Scientist: The target is a bacterial periplasmic heavy metal sensor: MQQQRTIGLKPEQRTTITRAIQEFQTKVLDLQWQMQDETQRLTELLDKPAVDQTAALAQIDKLLAVERDVKRAHIGLLIQIKNNLTADQQARLRQVSSP

The starting nanobody, numbered sequentially, is: QVQLVESGGGPVEAGGSLRLSCAASGRTLSIFAMAWFRQAPGKEREFLSVLEWYLGGTSIADSVKGRFTMSRDPAKITVYLQMNGLKPEDTAVYYCAALLPQNIFLPGDPSGYDDWGQGTQVTVSS

Backbone model:
């Protein structure tokens, strides 16, 4: 919340951004569990003396789908936040973020 | 919560090189960026570099531009800081930090990071 004061967020912007962050956190927690589950399944398939290649590659596709969803969630949140800021607020972020 | 472990520090002669590593574990899918900071004795933490995890961008502080390079291992949540042309003034504790969504606006400000490593000492002798 310290960042909200630095940028000068209005109450309606703060409400919208907070809701978007909460929805993102719920989605990513679910994706974290999916990633763990799908990784465990791949490990079990690869640990067999005779590895079923078709099953293992199908499991890789499931992991890639979770990774895609994680990336979409992150970029989606960044876009939602950016679109809720004025140009002046966005310029302030670049000044504070620059080394 | 994200746990961060730095490694690769140590003594080095001026002009030498080191590569620092930082491995993240725990709830890593919430990480937006990972950054390197350093703190010399009696000074405040200094921003060095940040890597935006999903956008792929990197930024590096002017004070070390051309000498330090940040990179990542995409197979695991690990970032590296390659340090070349080291000088005695680079002597510091080097910290890795992770940026989470509540602090997405200030990637260069130490107050914007919730999870920090313990640090690794780099000592550059003249």
């Amino acid at each position: 919340m310290q960042q909200q004061r630095t940028i000068g967020l209005k109450p309606e912007q703060r409400t919208t951004i907070t809701r978007a962050i909460q929805e993102f956190q719920t989605k990513v927690l679910d994706l974290q569990w999916q990633m763990q589950d799908e990784t465990q399944r791949l490990t079990e398939l690869l640990d067999k003396p005779a590895v079923d290649q078709t099953a293992a590659l199908a499991q890789i596709d499931k992991l890639l789908a979770v990774e895609r969803d994680v990336k979409r969630a992150h970029i989606g949140l960044l876009i939602q936040i950016k679109n809720n800021l004025t140009a002046d607020q966005q310029a302030r972020l670049r000044q504070v973020s620059s080394p | 919560q994200v746990q961060l472990v730095e490694s690769g520090g140590g003594p080095v002669e001026a002009g030498g090189s080191l590569r620092l590593s930082c491995a993240a574990s725990g709830r890593t899918l919430s990480i937006f960026a990972m950054a390197w900071f350093r703190q010399a004795p009696g000074k405040e933490r200094e921003f060095l570099s940040v890597l935006e995890w999903y956008l792929g961008g990197t930024s590096i502080a002017d004070s070390v531009k051309g000498r330090f390079t940040m990179s990542r291992d995409p197979a695991k949540i690990t970032v590296y800081l390659q340090m070349n042309g080291l000088k005695p003034e680079d002597t510091a504790v080097y910290y890795c930090a992770a940026l989470l969504p509540q602090n997405i606006f200030l990637p260069g400000d130490p107050s914007g990071y919730d999870d920090w490593g313990q640090g690794t000492q780099v000592t550059v002798s003249s």

All structures and binding outcomes here are computed, not measured.

The first mutant changes binder Leu55 to Val and Leu106 to Arg. Leu55, in CDR2, rests on target Ile75 and Leu78; Leu106, in CDR3, on target Gln3 and Val96. What happens to binding?

Colleague: It likely stays put, so the starting sequence remains the working design. The pose shifts, Val55 keeps only target Leu78, and Arg106 hydrogen-bonds to target Gln95 and the Ser98 backbone. The new bonds may offset the lost packing.

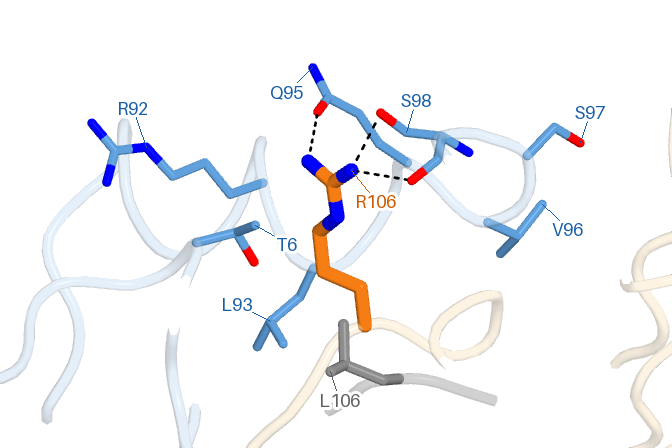
Leu106 to Arg near target Gln95, Val96 and Ser98, with the old side chain gray, the new one orange and target residues blue. Throughout, dashed lines are the polar contacts of just the one model drawn; the discussion ignores those that don't recur across predictions.

Scientist: Next come Arg27 to Glu, Leu55 to Tyr, Pro101 to Asp and Phe105 to Leu. Arg27 grazes target Leu29 and Gln32. In CDR3, Pro101 meets target Phe24, and Phe105 nestles among target Gln3, Ile7, Ile81, Leu85 and Leu93. Tighter, looser or the same?

Colleague: Much looser, by prediction, with no reliable pose. Shrinking Phe105 or placing a charge against target Phe24 could each disrupt hydrophobic packing.

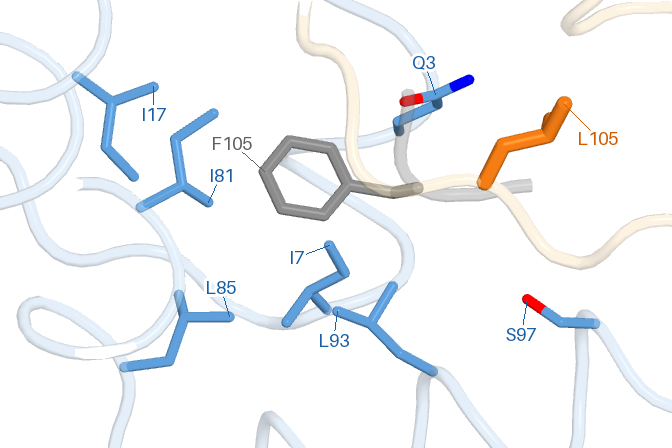
Phe105 to Leu, overlaid on the earlier pose, near target Ile7, Ile81 and Leu93.

Scientist: Tell me if Ser30 to Phe with Pro110 to Glu compromises binding. Ser30, in CDR1, brushes target Val28 and His74; Pro110 has no lasting contact.

Colleague: It doesn't; predicted binding strengthens, and this becomes the working design. Phe30 lies across target Gln25, Val28 and Leu29, while Glu110 makes no stable contact. Covering that helix surface plausibly outweighs the loss of binder Gln102's hydrogen bond to target Gln25.

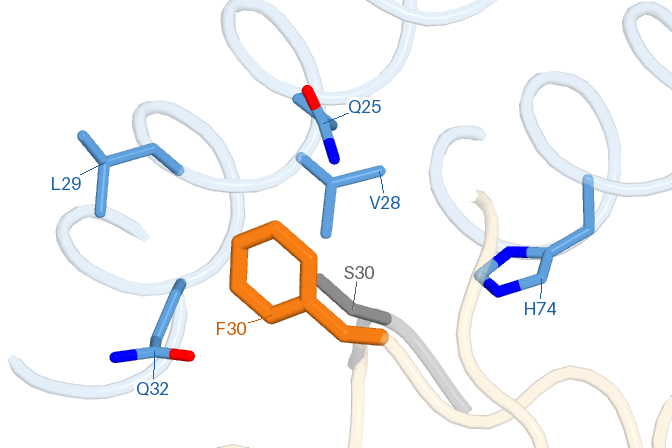
Ser30 to Phe beside target Gln25, Val28 and Leu29.

Scientist: Binder Leu29 sits against target Gln32, Met35 and Val70, its backbone bonded to target His74. Ile104 contacts target Leu78 and Ile81. How do Leu29 to Phe and Ile104 to Leu alter the interaction?

Colleague: The modelled interaction is greatly diminished, and no dependable pose emerges. Both mutations keep hydrophobic character, and the contacts don't explain the drop.

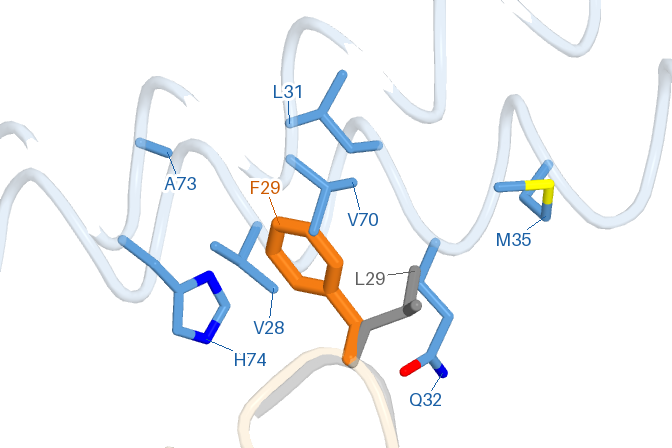
Leu29 to Phe, overlaid on the earlier pose, near target Gln32, Met35 and Val70.

Scientist: What happens with Pro101 to Leu and Asn103 to Ser? Pro101 leans on target Phe24, and Asn103 now lacks a consistent partner.

Colleague: Binding likely falls sharply, leaving the placement uncertain. Proline restricts the backbone, so it may shape CDR3 in a way leucine cannot.

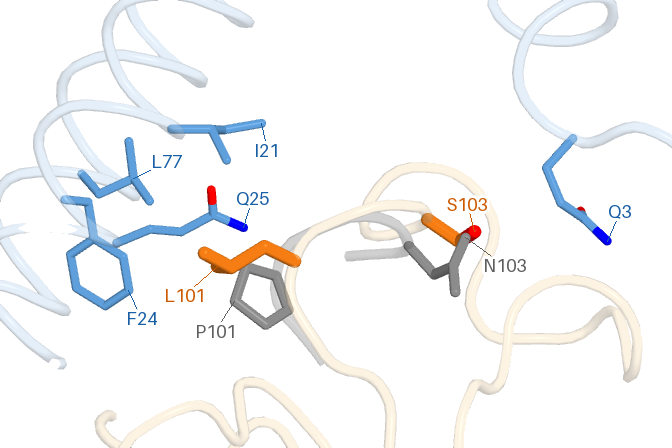
Pro101 to Leu and Asn103 to Ser near target Gln3, Phe24 and Gln25.

Scientist: Take Leu29 to Phe and Ile104 to Leu again, adding Gly57 to Ser and Pro107 to Ile. Gly57 has no regular contact; Pro107 rests on target Ser97. Your verdict?

Colleague: Tighter, as modelled, and all four enter the working design. Phe29 keeps leucine's contacts and adds target Leu31 and a backbone bond to target Gln32. Leu104 and Ile107 touch only lightly, and Ser57 finds no partner. Since the first pair fared badly alone, Ser57, Ile107 or both change the result, perhaps through loop shape.

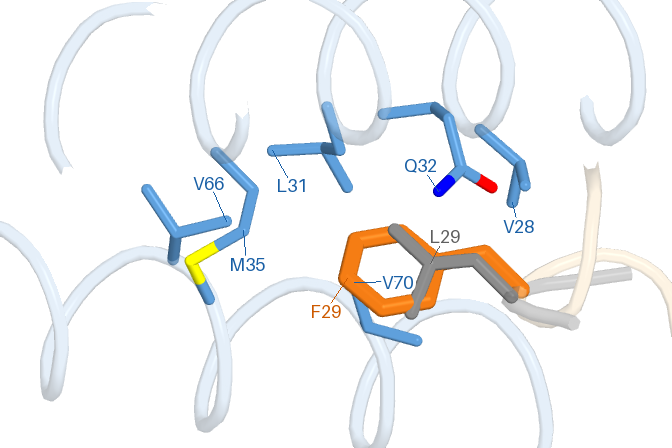
Leu29 to Phe among target Leu31, Gln32, Met35 and Val70.

Scientist: Do Phe32 to Ser and Ile107 to His compromise binding? Phe32, in CDR1, spans target Phe24, His74, Leu77 and Leu78; Ile107 skims target Ser97.

Colleague: Yes, severely in the prediction, which settles on no clear pose. Small, polar serine probably leaves that largely hydrophobic patch uncovered, though His107 may contribute.

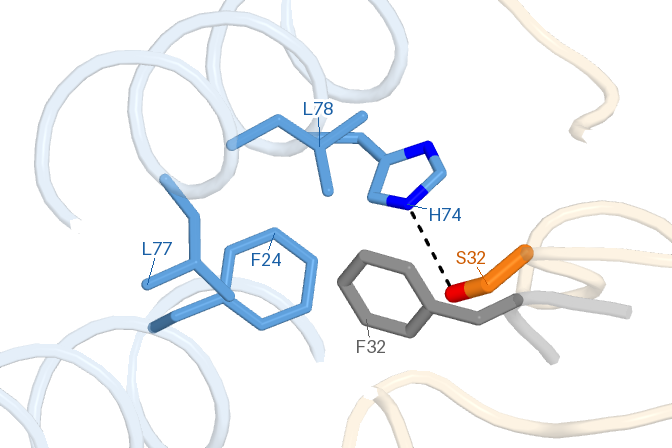
Phe32 to Ser facing target Phe24, His74, Leu77 and Leu78.

Scientist: Now Gly26 to Ser, Leu106 to Ile, Ile107 to Thr and Gly108 to Ala. Leu106 contacts target Gln3, while residues 26, 107 and 108 graze target Gln32, Ser97 and Val96, respectively. How does the interaction change?

Colleague: It is predicted to weaken greatly, without a trustworthy pose. Few contacts are at stake, but the glycines may allow turns that other residues resist.

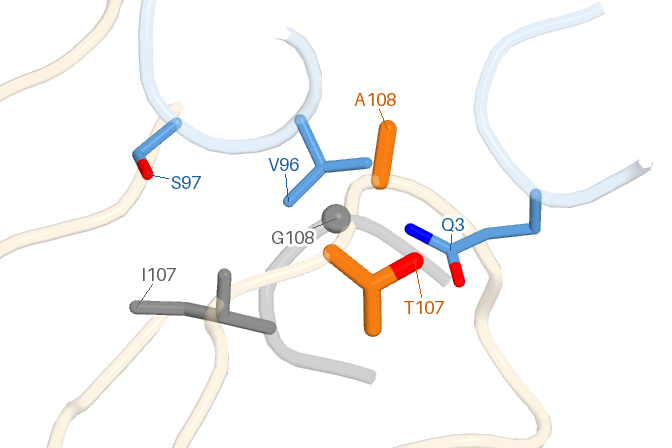
Ile107 to Thr and Gly108 to Ala, overlaid on the earlier pose, near target Val96 and Ser97.

Scientist: What about Gly26 to Leu, Ser59 to Trp, Pro101 to Gln and Gly108 to Leu? The glycines still touch lightly, Pro101 meets target Phe24, and Ser59 has no steady partner.

Colleague: Binding likely drops steeply, and the pose is unresolved. Replacing both glycines and the proline could distort the loops, though tryptophan's bulk is another suspect.

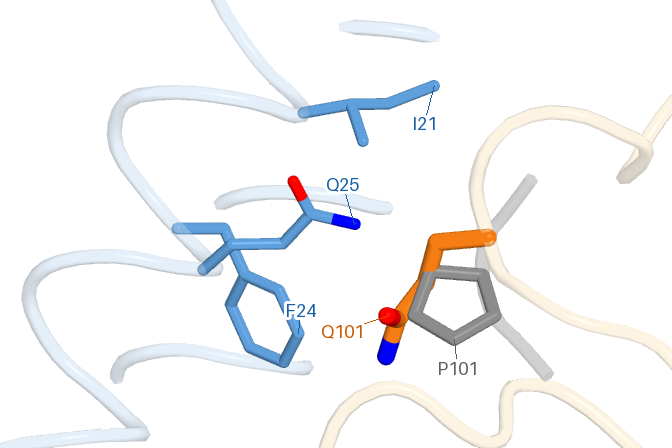
Pro101 to Gln near target Ile21, Phe24 and Gln25.

Scientist: Give a verdict on Phe29 to Met with Asp109 to Tyr. Phe29 covers target Leu31, Gln32, Met35 and Val70; Asp109 just reaches target Gln3.

Colleague: About the same predicted binding, so the working design stands. Met29 gives up target Leu31 and the backbone bond to target Gln32. Tyr109 settles against target Gln3 and Pro101 gains target Gln25, which may compensate.

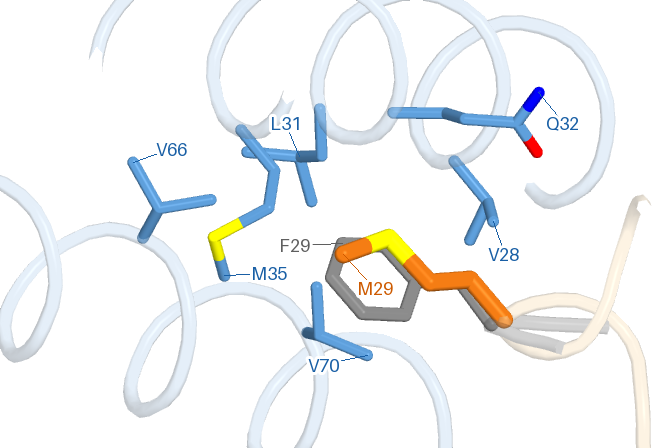
Phe29 to Met beside target Leu31, Gln32, Met35 and Val70.

Scientist: Tell me if Phe29 to Arg and Phe105 to Asn compromise binding. Phe29 holds that same patch, and Phe105 now sits among target Ile7, Leu9, Ile17, Ile81 and Leu93.

Colleague: Yes, predicted binding suffers badly, with no credible pose. Both mutations put polar groups against greasy surfaces, where little would repay their loss of water.

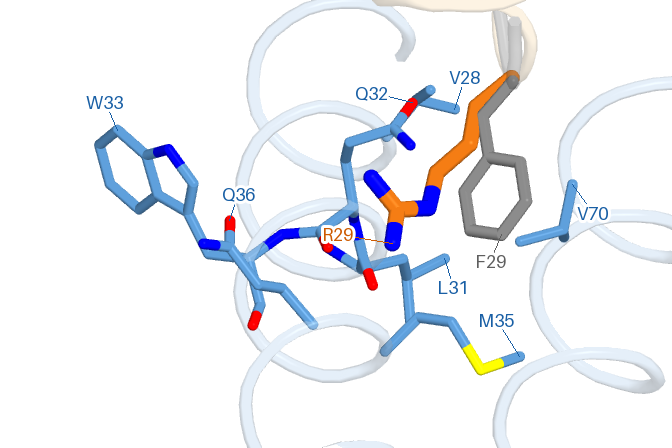
Phe29 to Arg, overlaid on the earlier pose, near target Leu31, Met35 and Val70.

Scientist: Tyr54, in CDR2, lies along target Val70, Lys71 and His74. State how Tyr54 to Ser, with Phe105 to Gln in that hydrophobic cluster, alters the interaction.

Colleague: It is greatly diminished in the model, and no placement is convincing. Serine probably cannot cover tyrosine's footprint, and glutamine's amide seems ill suited to the cluster.

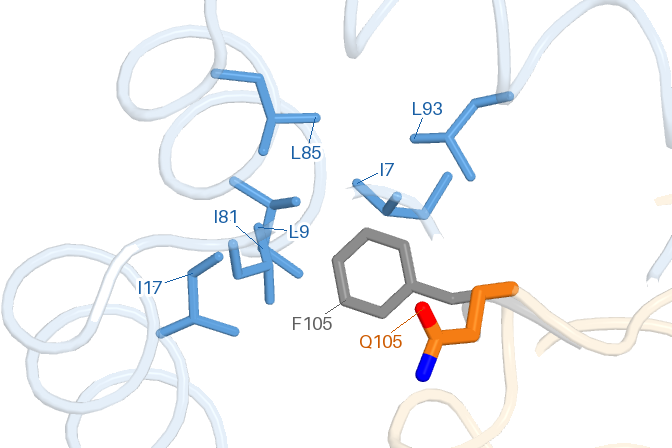
Phe105 to Gln, overlaid on the earlier pose, among target Leu9, Ile17, Ile81 and Leu93.

Scientist: What happens with Phe32 to Ile and Leu106 to Tyr? Phe32 contacts target Phe24, His74, Leu77 and Leu78, and Leu106 contacts target Gln3.

Colleague: Binding likely goes up, and both join the working design. Ile32 keeps only target Phe24, but Tyr106 rests on target Met1 and Gln3 and hydrogen-bonds to the Met1 backbone. Binder Ser59, Pro101 and Leu104 gain packing against target Pro99, Gln25 and Ile81, respectively. Tyrosine's reach, or a reseating around the smaller isoleucine, could explain the gain.

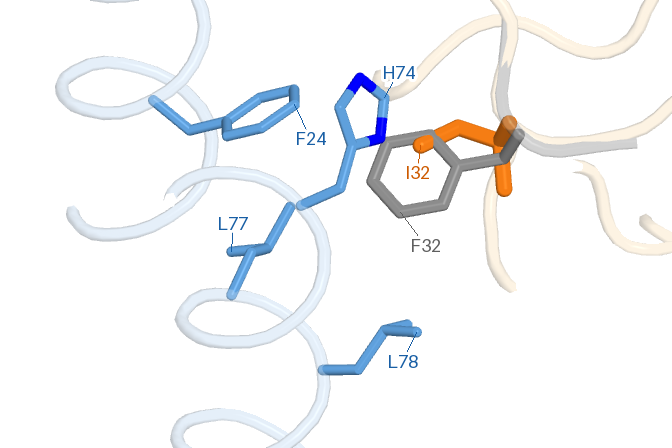
Phe32 to Ile facing target Phe24, His74, Leu77 and Leu78.

Scientist: Consider Leu100 to Gly and Asp114 to Asn, at CDR3 positions with no sustained target contact. Tighter, looser or the same?

Colleague: Far looser, computationally. Neither new residue engages the target, though Tyr106 loses target Gln3. The contacts explain little; the original residues may brace the loop internally.

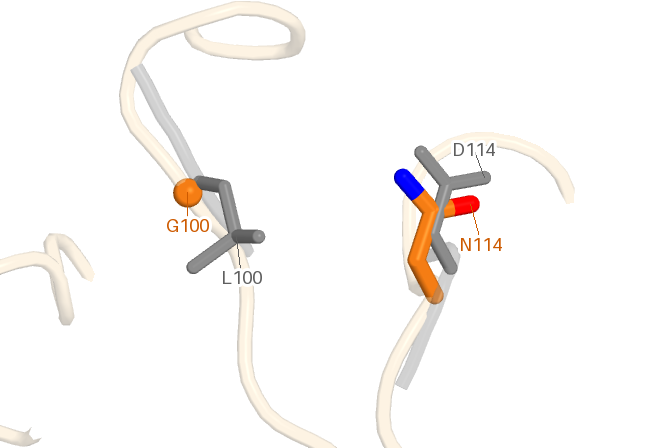
Leu100 to Gly and Asp114 to Asn, with no target residue close enough to draw.

Scientist: Do Phe30 to Ile and Pro101 to Leu compromise binding? Phe30 covers target Gln25, Val28 and Leu29; Pro101 meets target Phe24 and Gln25.

Colleague: Yes, expected binding is far weaker, and the pose is indeterminate. Both remain hydrophobic, so the flat ring or proline's rigidity may be what is missed.

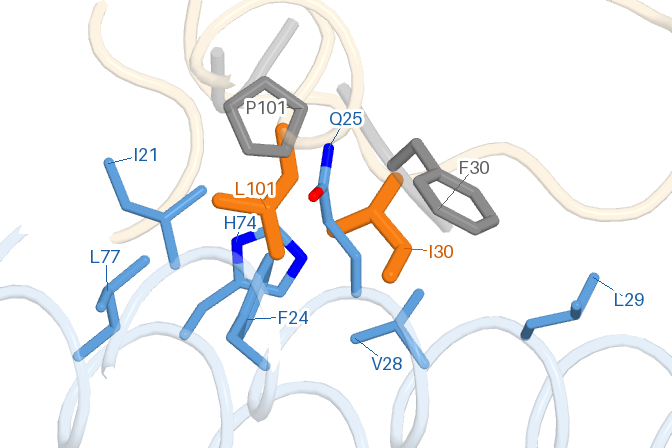
Phe30 to Ile and Pro101 to Leu, overlaid on the earlier pose, near target Phe24, Gln25 and Val28.

Scientist: Next are Phe29 to Leu, Leu55 to Asp, Gln102 to Gly and Leu104 to Ile. Phe29's patch now includes target Val66, and Gln102 again bonds to target Gln25. Leu55 touches target Ile75 and Leu78; Leu104, target Leu78 and Ile81. How is the interaction altered?

Colleague: It is predicted to be greatly diminished. Binder Leu29 misses target Met35 and Val66, Asp55 disengages, Gly102 cannot make the side-chain bond, and Ile104 keeps only target Ile81. Despite small gains elsewhere, the lost packing and a charge near a hydrophobic surface probably add up.

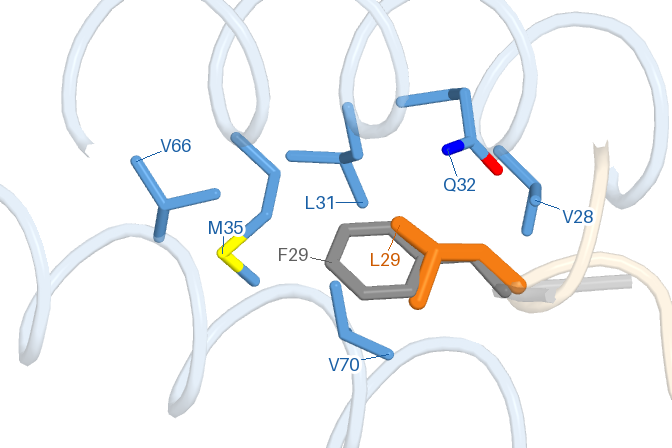
Phe29 to Leu near target Leu31, Met35, Val66 and Val70.

Scientist: What happens with Ile32 to Leu and Tyr54 to Arg? Ile32 touches target Phe24; Tyr54, target Val70, Lys71 and His74.

Colleague: Binding likely plunges, with no well-defined pose. Arginine removes the aromatic ring and brings positive charge near target Lys71, although leucine's different branching could matter too.

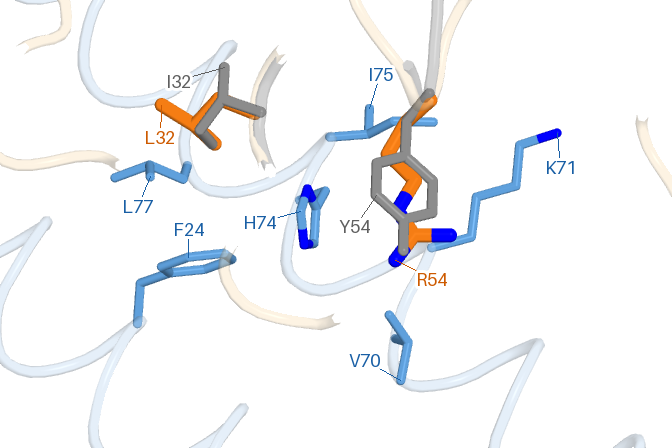
Tyr54 to Arg and Ile32 to Leu near target Phe24, Lys71 and His74.

Scientist: Give a verdict on Phe29 to Leu, Ile32 to Phe, Tyr54 to His and Tyr106 to Arg. The first three hold the patches just described, and Tyr106 engages target Met1 and Gln3.

Colleague: Much looser, in the prediction. Phe32 regains its broad contacts, and His54 bonds to target His74 but loses target Val70. Binder Leu29 sheds target Leu31, Met35 and Val66, while Arg106 merely grazes target Thr6 and Val96. Those losses apparently outweigh the gains.

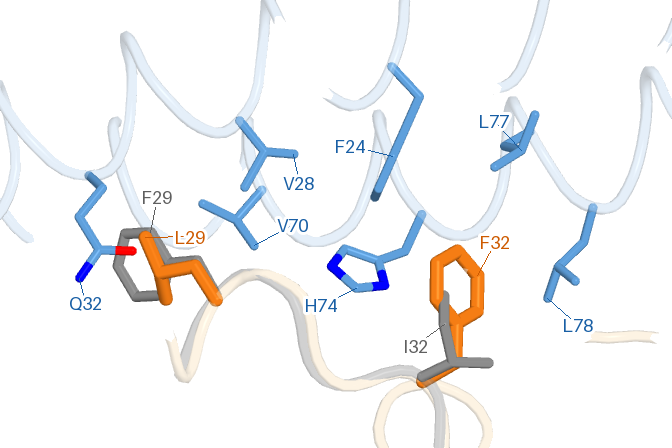
Phe29 to Leu and Ile32 to Phe near target Phe24, Gln32, Val70 and His74.

Scientist: Tell me if Phe105 to Ser and Tyr106 to Ile compromise binding. Phe105 sits among target Leu9, Ile17, Ile81 and Leu93, and Tyr106 bonds to the target's Met1 backbone.

Colleague: Yes, modelled binding drops heavily, and no firm pose remains. Serine would leave the cluster unfilled, and isoleucine has no hydroxyl for hydrogen bonding.

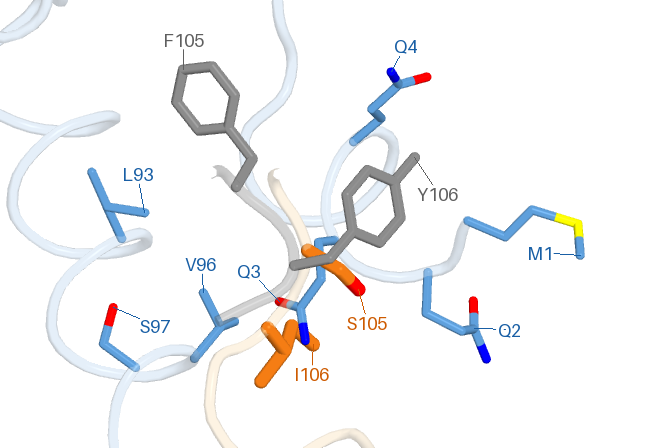
Tyr106 to Ile and Phe105 to Ser, overlaid on the earlier pose, near target Met1, Gln3 and Leu93.

Scientist: Which design is best overall?

Colleague: The working design carrying Phe29, Phe30, Ile32, Ser57, Leu104, Tyr106, Ile107 and Glu110. Its interface is confidently modelled, and its predicted binding is far better than at the start: QVQLVESGGGPVEAGGSLRLSCAASGRTFFIIAMAWFRQAPGKEREFLSVLEWYLGSTSIADSVKGRFTMSRDPAKITVYLQMNGLKPEDTAVYYCAALLPQNLFYIGDESGYDDWGQGTQVTVSS

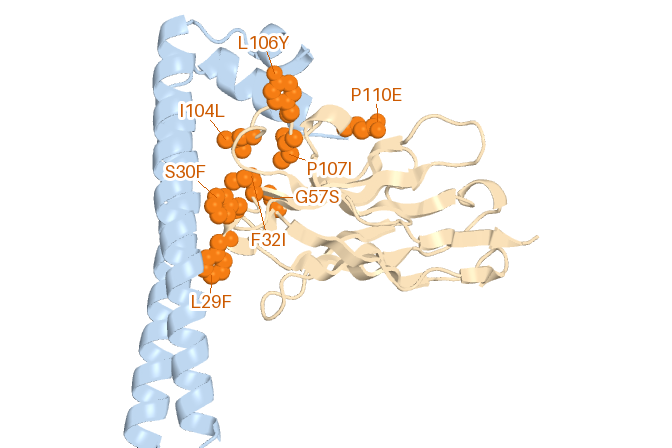
The final complex, with the target pale blue, the binder pale orange and side chains that differ from the start as orange spheres.

Scientist: What does this target want from a binder?

Colleague: The predictions favor hydrophobic coverage of its helices, though mutations always came in groups, so individual roles are inferred. In CDR1, they favor a large nonpolar residue at 29 against target Met35 and Val70, a ring at 30 over target Val28, and isoleucine at 32 against target Phe24. In CDR2, they favor Tyr54 along target Lys71 and His74, and a nonpolar residue at 55 on target Leu78. In CDR3, they favor Pro101 on target Phe24, Leu104 on target Ile81, Phe105 in the cluster around target Ile17 and Leu93, and Tyr106 reaching the target's N-terminus.

They disfavor small polar or charged residues on those hydrophobic patches, and every mutant replacing Tyr54, Pro101 or Phe105 fares far worse. Gly26, Gly108, Leu100 and Asp114 also look safer left alone, since residues with little target contact may still hold the loops in shape.